# Antibody Fv mutants modelled against HPr

The target was the bacterial phosphocarrier protein HPr.

Target sequence: MTIDNQLGMHARAAARIVRLAEKAKGQVFIEKDGISVDAGSVLDILTLNCPMGCTVTVRAAMAEDKDVVESIERLIKNKFGEPE

Starting Fv, numbered sequentially along each chain: VH: EVQLQQPGPVLVKPGASVRMSCKASGYTSTVHLFNWVKQSHGKSLEWIGIIAHLFEEAKYNQKFKGKATLTVDTSSSTAYMELNSLTSEDSAVYYCTRLEMDYDYNTGITYWGQGTSVTVSS VL: DVVLTQTPLSLPVNIGDQASISCKSTKSRLSKNGNRLLDWYLQKPGQSPQLLIYLRSNRASGVPDRFSGSGSGTDFTLKISRVEAEDLGVYYCFQRSSSFTFGSGTKLEIK

Here is the predicted structure of the unmutated complex.
Amino acid sequence: MTIDNQLGMHARAAARIVRLAEKAKGQVFIEKDGISVDAGSVLDILTLNCPMGCTVTVRAAMAEDKDVVESIERLIKNKFGEPE
Amino acid sequence: EVQLQQPGPVLVKPGASVRMSCKASGYTSTVHLFNWVKQSHGKSLEWIGIIAHLFEEAKYNQKFKGKATLTVDTSSSTAYMELNSLTSEDSAVYYCTRLEMDYDYNTGITYWGQGTSVTVSS
Amino acid sequence: DVVLTQTPLSLPVNIGDQASISCKSTKSRLSKNGNRLLDWYLQKPGQSPQLLIYLRSNRASGVPDRFSGSGSGTDFTLKISRVEAEDLGVYYCFQRSSSFTFGSGTKLEIK
Repeated sequence: MTIDNQLGMHARAAARIVRLAEKAKGQVFIEKDGISVDAGSVLDILTLNCPMGCTVTVRAAMAEDKDVVESIERLIKNKFGEPE
Repeated sequence: EVQLQQPGPVLVKPGASVRMSCKASGYTSTVHLFNWVKQSHGKSLEWIGIIAHLFEEAKYNQKFKGKATLTVDTSSSTAYMELNSLTSEDSAVYYCTRLEMDYDYNTGITYWGQGTSVTVSS
Repeated sequence: DVVLTQTPLSLPVNIGDQASISCKSTKSRLSKNGNRLLDWYLQKPGQSPQLLIYLRSNRASGVPDRFSGSGSGTDFTLKISRVEAEDLGVYYCFQRSSSFTFGSGTKLEIK
């Protein structure tokens, strides 16, 4: 997934990811450049340093959480609800 | 403009606890990240921990785990730090800080309180 | 944990000199990208610290252009092209990538 919102993955965007990840039964991860962080932690997500144009991977530890992963992917695709 | 209000100096006895507040005013973001920083007299800055107001998520410098407890009041822009089992080594100025977390994901610590001086003496 | 070592610990200067302050992180637990979240702060005597540089090289609002930040990997530098009296104080680097850590501090003082 590519971060396409103008401001990147800032705290407000991270907060929305966390709210979706909280619905998961297992752990959900966001990965960049070989670094994997807990998608349930705002602070961990912010440390990825994801500006606009950054590419990330969303991954779940449990197959049951596929729809949580897809929800996070849709959120990223929709630019975190931001106008640009 | 964000302003961070911290209480004035406190004098406490060894073994006691102290809880200090940090009230933010002025608004640019819906997610508030509060950092706490220790500075002993004549010494460098030490990062204590950070708390995310919206999620009450805290992370601590390992040195301060068990010493400091960070909390927030979710109904206001107020963060708290409690220091327990005080010794003379806890005598310091404690700064409350805030990251600017509006539409810029690359923010630094842009706002610093004036600090609370804690003196631990018998 | 990551350690930020600043050199020199004390930097005596004359007004008008160039000044250069180094901040070096240990490589333990750092990725190639982890060091971009490096900021610089100045604490003038009797004051709270204030932000000078964020994200390695961006000047904060109101910071004069005689201040510049640079660096890559584990090595970062703050430069002051011509030191003025208002620049005296203690400079700290701060990392917020894989951990949140202040550097050891560099005192800029009159020779």

All structures and changes in binding were predicted computationally, and none was measured experimentally.

## 1. Mutant in CDR-H1 and CDR-H3

VH L33->A + VH N106->A lowered predicted affinity relative to the starting design. Neither had a reliable pose on HPr, so no contact could explain the cost of shortening these side chains.

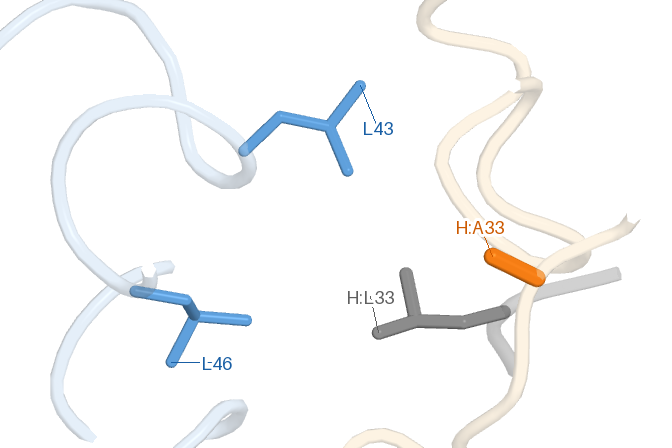
VH L33->A near HPr L43 and L46, with the old side chain in gray, the new in orange and target residues in blue. Dashes in these pictures mark polar contacts in a single prediction; the description keeps to bonds found in a majority of the models.

## 2. Mutant in CDR-H1 and CDR-L1

Predicted affinity fell with VH T30->N + VL R36->Y. The Fv's placement remained uncertain, leaving the decline unexplained, and the starting design stayed the parent.

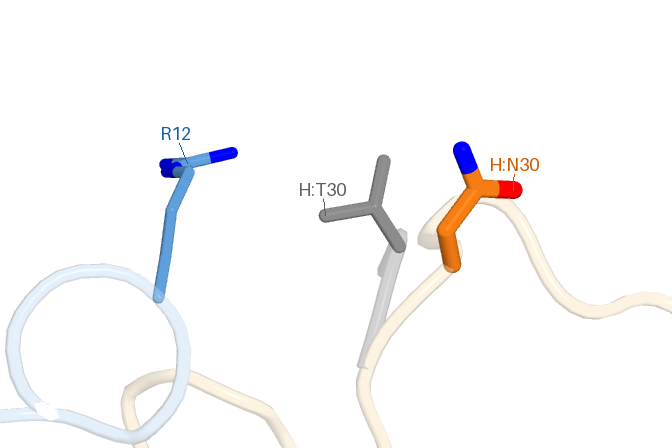
VH T30->N beside HPr R12.

## 3. Mutant in CDR-H3

VH D104->G + VH Y105->T + VH N106->T raised predicted affinity sharply and became the parent. A credible pose now emerged. VH G104 formed main-chain hydrogen bonds with the backbone of HPr loop residues L7 and C50, VH T105 grazed HPr N49 and P51, and VH T106 bonded to HPr N49 through both backbone and side chain. Smaller residues probably let the backbones approach closely, although no mutation could be credited alone.

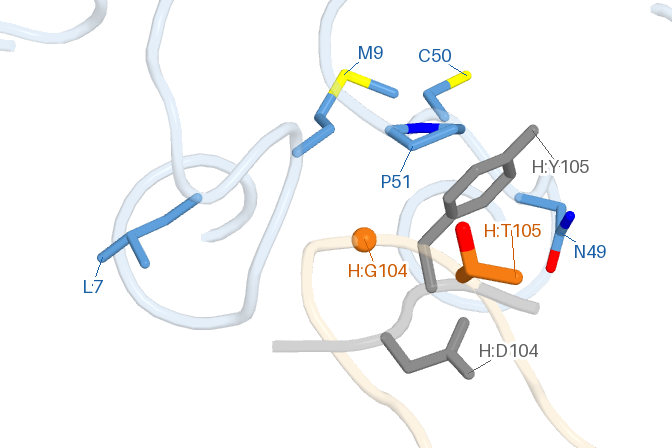
VH Y105->T + VH D104->G by HPr L7, M9, N49, C50 and P51, with the old binder laid onto the new pose.

## 4. Mutant in CDR-H3 and CDR-L1

With VH M101->H + VL L37->Y, predicted affinity rose again, and both mutations were carried forward. Histidine kept methionine's packing against HPr L46 and added a hydrogen bond to its backbone, which methionine's side chain could not donate. Tyrosine lay against HPr N49, as leucine had. Elsewhere, VH T105 settled onto HPr P51, and the backbones of VL R96 and VL S98 bonded to HPr N49 and T47 respectively, suggesting a closer fit overall.

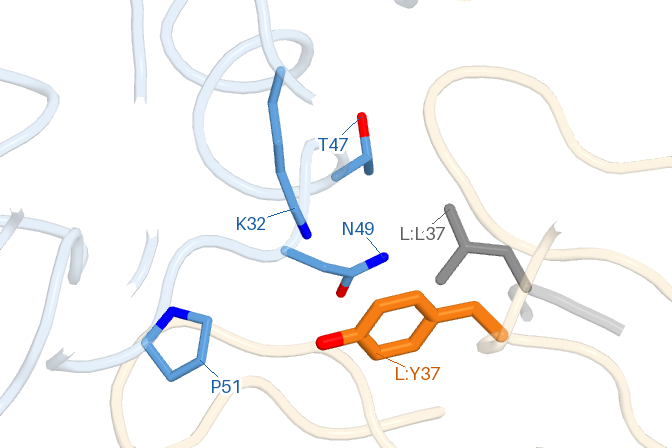
VL L37->Y with HPr K32, T47, N49 and P51.

## 5. Mutant in CDR-H2 and CDR-L1

VH K59->R + VL Y37->F reduced predicted affinity. Arginine preserved lysine's packing on HPr L43 and salt bridge to HPr D44, and phenylalanine still rested on HPr N49. However, the VL R96 and VL S98 hydrogen bonds disappeared, so these conservative exchanges may have cost more indirectly than locally.

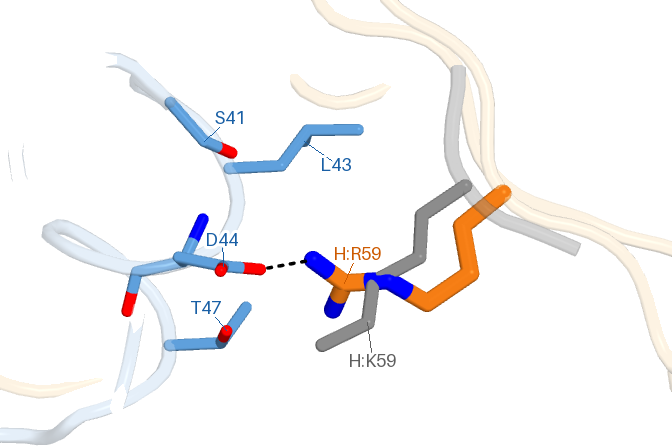
VH K59->R with HPr S41, L43, D44 and T47.

## 6. Mutant in CDR-L1 and CDR-L3

A steep fall in predicted affinity followed VL Y37->V + VL S97->P + VL F100->S. Proline packed on HPr T47, which serine had only brushed, but replacing the aromatic rings removed their contacts with HPr N49 and T47. The pose shifted and the VL R96 and VL S98 bonds were lost, perhaps through reduced bulk, proline's rigidity or both.

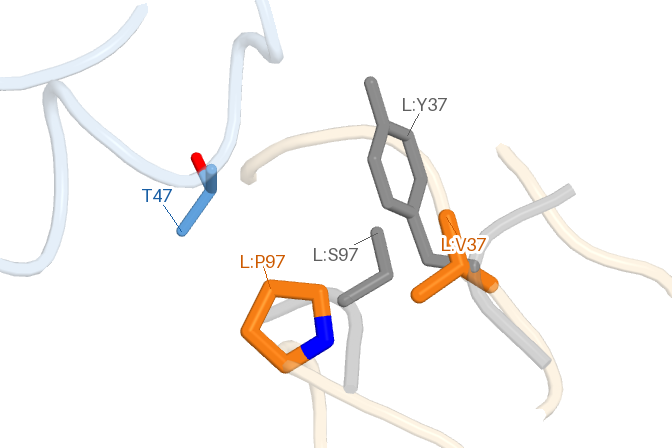
VL S97->P + VL Y37->V near HPr T47, with the old binder laid onto the new pose.

## 7. Mutant in CDR-H3 and CDR-L1

Predicted affinity dropped for VH H101->N + VH T105->I + VL L30->D. Asparagine only skimmed HPr L46, without histidine's packing or hydrogen bond. Isoleucine retained HPr P51 but lost N49, and aspartate gave up leucine's faint contact with HPr D33. Looser CDR-H3 contacts were a plausible cause.

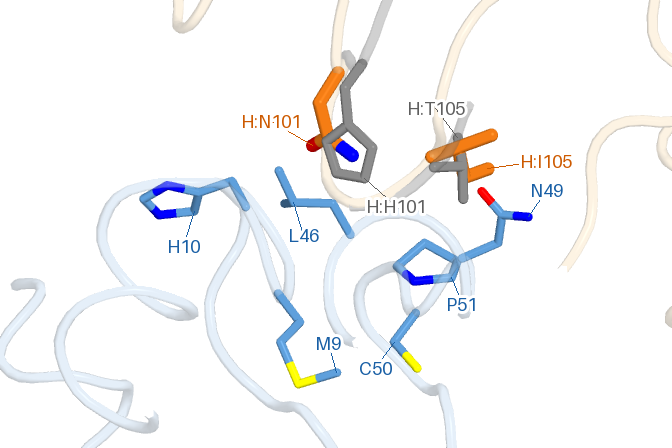
VH H101->N + VH T105->I with HPr M9, H10, L46, N49, C50 and P51.

## 8. Mutant in CDR-H2 and CDR-L1

VH F55->Y + VL S31->Q left predicted affinity essentially unchanged, and the parent was retained. Tyrosine still packed on HPr V42 but no longer on A11, while glutamine lost serine's marginal contact with HPr D33. VL N33 gained packing and a hydrogen bond there, possibly compensating.

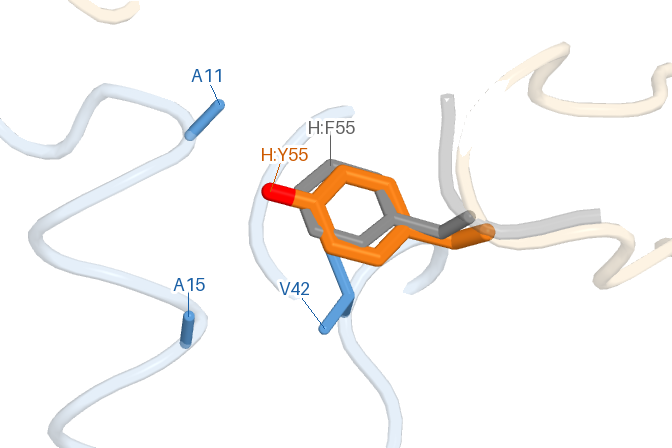
VH F55->Y with HPr A11, A15 and V42.

## 9. Mutant in CDR-H2, CDR-H3 and CDR-L3

For VH F55->Y + VH G104->P + VL F100->P, predicted affinity fell heavily. The Fv adopted another pose, with VH P104 against HPr F29, VH Y55 against HPr N49 and VL P100 against HPr L43. Since VH Y55 had been tolerated in mutant 8, the prolines were likelier causes. Proline lacks an amide hydrogen, which could have prevented the backbone pairing made by VH G104.

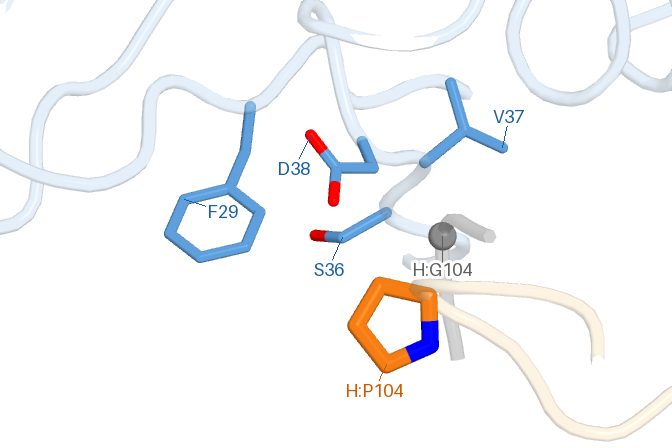
VH G104->P by HPr F29, S36, V37 and D38, with the old binder laid onto the new pose.

## 10. Mutant in CDR-H3 and CDR-L1

VH H101->N + VL R29->N + VL Y37->A gave lower predicted affinity. This time VH N101 kept the bond to the HPr L46 backbone, though not the packing. VL N29 lost arginine's slight contact with HPr G34, alanine scarcely reached HPr N49, and the VH T105 and VL R96 contacts lapsed. The rings at VH 101 and VL 37 apparently supplied useful bulk.

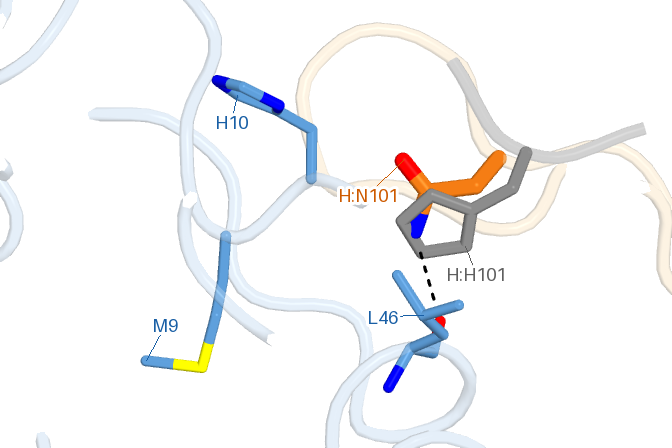
VH H101->N with HPr M9, H10 and L46.

## 11. Mutant in CDR-H3, CDR-L1 and CDR-L3

Predicted affinity declined markedly with VH T106->G + VL S28->D + VL L30->G + VL R96->K. Glycine at VH 106 kept the backbone bond to HPr N49 but lost threonine's side-chain bond and its packing on HPr T47. The VL 96 and VL 98 hydrogen bonds also vanished. VL 28 and 30 had contributed little contact, so the losses around HPr T47 and N49 probably mattered more.

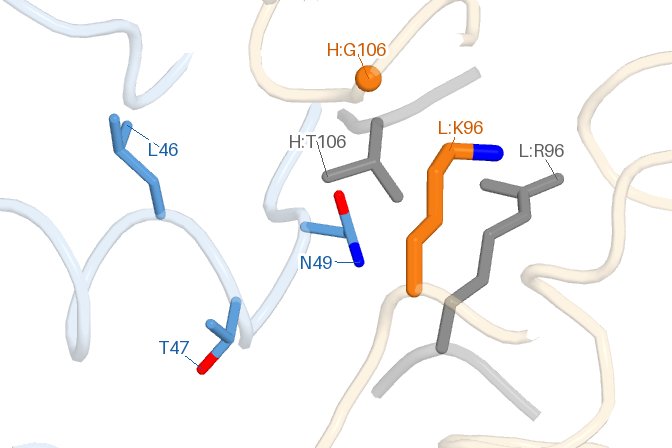
VH T106->G + VL R96->K with HPr L46, T47 and N49.

## 12. Mutant in CDR-H3 and CDR-L1

VH G104->Y + VH T106->N + VL Y37->W caused a large fall in predicted affinity. No dependable pose remained. All three residues were larger than those that had met HPr L7, T47, N49 and C50, making crowding a reasonable but unconfirmed explanation.

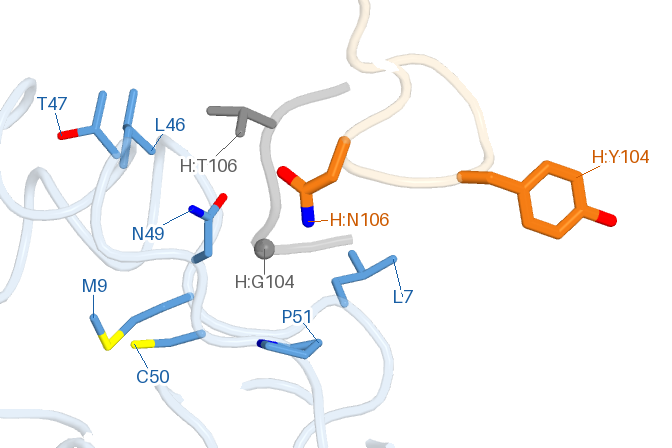
VH G104->Y + VH T106->N by HPr L7, M9, L46, T47, N49, C50 and P51, with the mutant laid onto the parent's pose.

## 13. Mutant in CDR-H2, CDR-H3 and CDR-L1

Under VH H53->Y + VH Y103->D + VL K32->S + VL N33->D, predicted affinity rose, and this mutant became the parent. VL 32 and 33 had previously made no stable contact. Now VL S32 hydrogen-bonded to HPr D33 and the T55 backbone, while VL D33 formed a salt bridge with HPr K32 and packed on HPr P51 and C54. VL S31 also bonded to HPr K32 and D33.

This polar network probably outweighed the packing lost between VH 103 and HPr L7 and between VL F100 and HPr T47. VH 53 remained without a lasting contact.

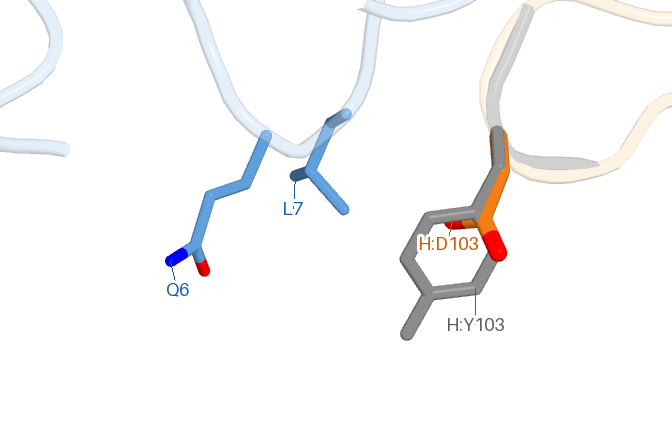
VH Y103->D near HPr Q6 and L7.

## 14. Mutant in CDR-H2, CDR-L1 and CDR-L3

Predicted affinity went down with VH F55->Y + VL D33->N + VL S97->V. Tyrosine kept the packing on HPr V42, and valine improved contact with HPr I35. Neutral asparagine, however, lost the salt bridge to HPr K32 and the packing on HPr P51 and C54, and several VL S31 and VL S32 bonds broke. The negative charge seemed to help anchor CDR-L1.

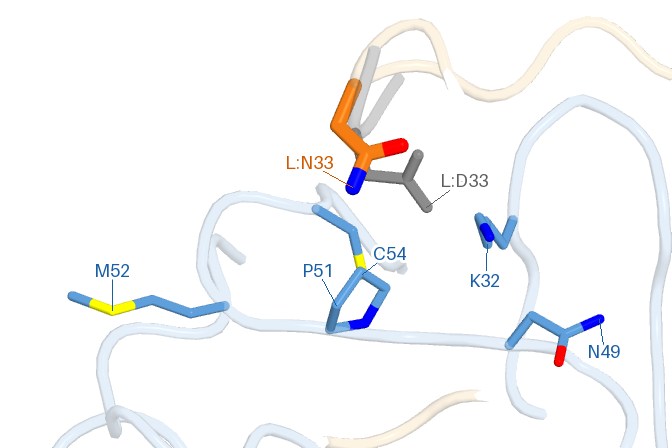
VL D33->N with HPr K32, N49, P51, M52 and C54.

## 15. Mutant in CDR-H2, CDR-H3 and CDR-L3

VH K59->N + VH T106->L + VL S98->N lowered predicted affinity substantially. In a shifted pose, VH N59 met HPr A11, abandoning lysine's salt bridge to HPr D44. Leucine packed on HPr D44 and T47 without bonding to N49, and VL N98 bonded to HPr E22 instead of T47. The new contacts apparently could not replace the original polar anchors.

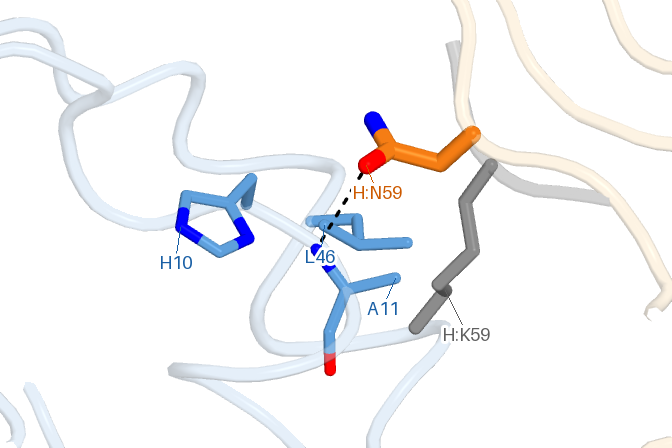
VH K59->N by HPr H10, A11 and L46, with the old binder laid onto the new pose.

## 16. Mutant in CDR-H2, CDR-L1 and CDR-L3

Predicted affinity fell far below the parent's with VH A52->S + VL S31->E + VL S32->R + VL S97->K. VH 52 still only grazed HPr L43. Arginine and lysine each formed a salt bridge with HPr D33, but glutamate placed a like charge beside it. The serines' hydrogen bonds and the VL D33 contacts were lost, suggesting that long charged side chains fitted this patch poorly.

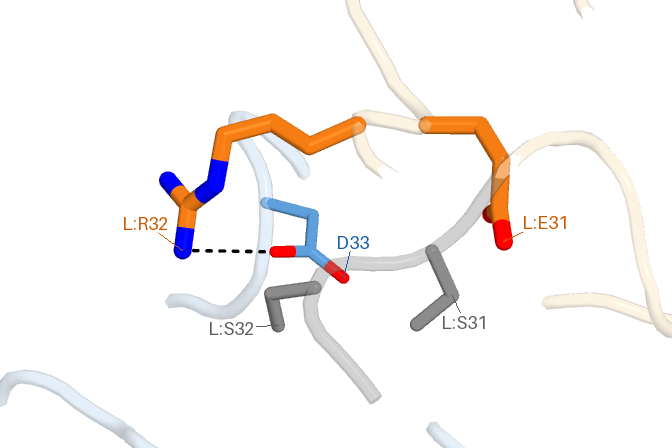
VL S32->R + VL S31->E near HPr D33, with the old binder laid onto the new pose.

## 17. Mutant in CDR-L1

VL S32->Y + VL Y37->F brought a pronounced drop in predicted affinity. Phenylalanine maintained packing on HPr N49, but tyrosine made only glancing contact with HPr D33 and none of serine's hydrogen bonds. VL S31 and VL D33 also lost contacts, as expected if the bulky ring had displaced the loop.

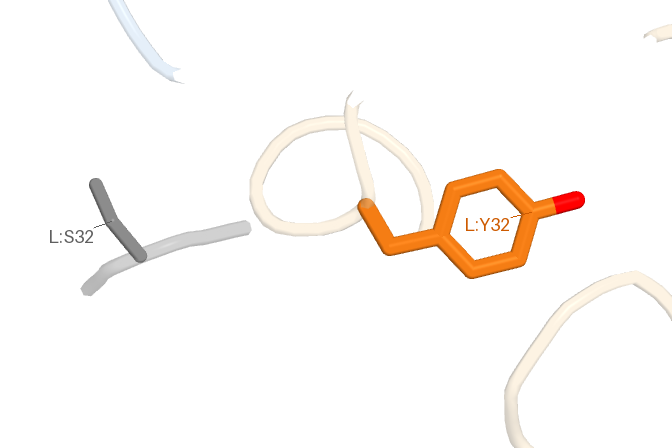
VL S32->Y, with the old binder laid onto the new pose and no HPr residue close enough to be drawn.

## The resulting design and the preferences of HPr

Mutant 13, which also carried the mutations of mutants 3 and 4, was the best overall. Its predicted affinity far exceeded that of the starting design, although its modelled interface was only moderately confident.

Final Fv: VH: EVQLQQPGPVLVKPGASVRMSCKASGYTSTVHLFNWVKQSHGKSLEWIGIIAYLFEEAKYNQKFKGKATLTVDTSSSTAYMELNSLTSEDSAVYYCTRLEHDDGTTTGITYWGQGTSVTVSS VL: DVVLTQTPLSLPVNIGDQASISCKSTKSRLSSDGNRYLDWYLQKPGQSPQLLIYLRSNRASGVPDRFSGSGSGTDFTLKISRVEAEDLGVYYCFQRSSSFTFGSGTKLEIK

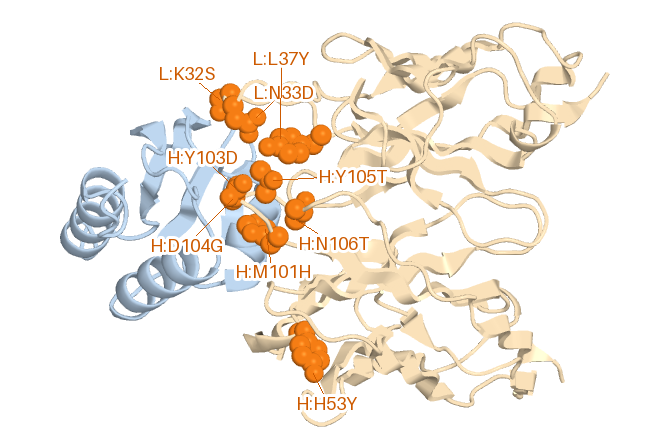
The final complex, with HPr in pale blue, the Fv in pale orange and side chains that differ from the start as orange spheres.

Because mutations were always combined, individual preferences remained inferences. Around HPr L7 and L46 to P51, the predictions favored glycine at VH 104 for backbone pairing, threonines at VH 105 and 106, and histidine at VH 101 for packing with a hydrogen bond. Tyrosine at VL 37 covered HPr N49, supported by backbone bonds from VL R96 and VL S98.

Along the helix at HPr V42 to D44, the favored designs had an aromatic ring at VH 55 and lysine at VH 59, with the unvaried VH I50 and VH E57 adding packing and hydrogen bonds. Opposite HPr K32 and D33, the predictions favored small serines at VL 31 and 32 and aspartate at VL 33.

They disfavored proline or bulk at VH 104, loss of the hydroxyl at VH 106, small residues at VL 37, and long charged or aromatic replacements for the CDR-L1 serines, even when these offered a new salt bridge.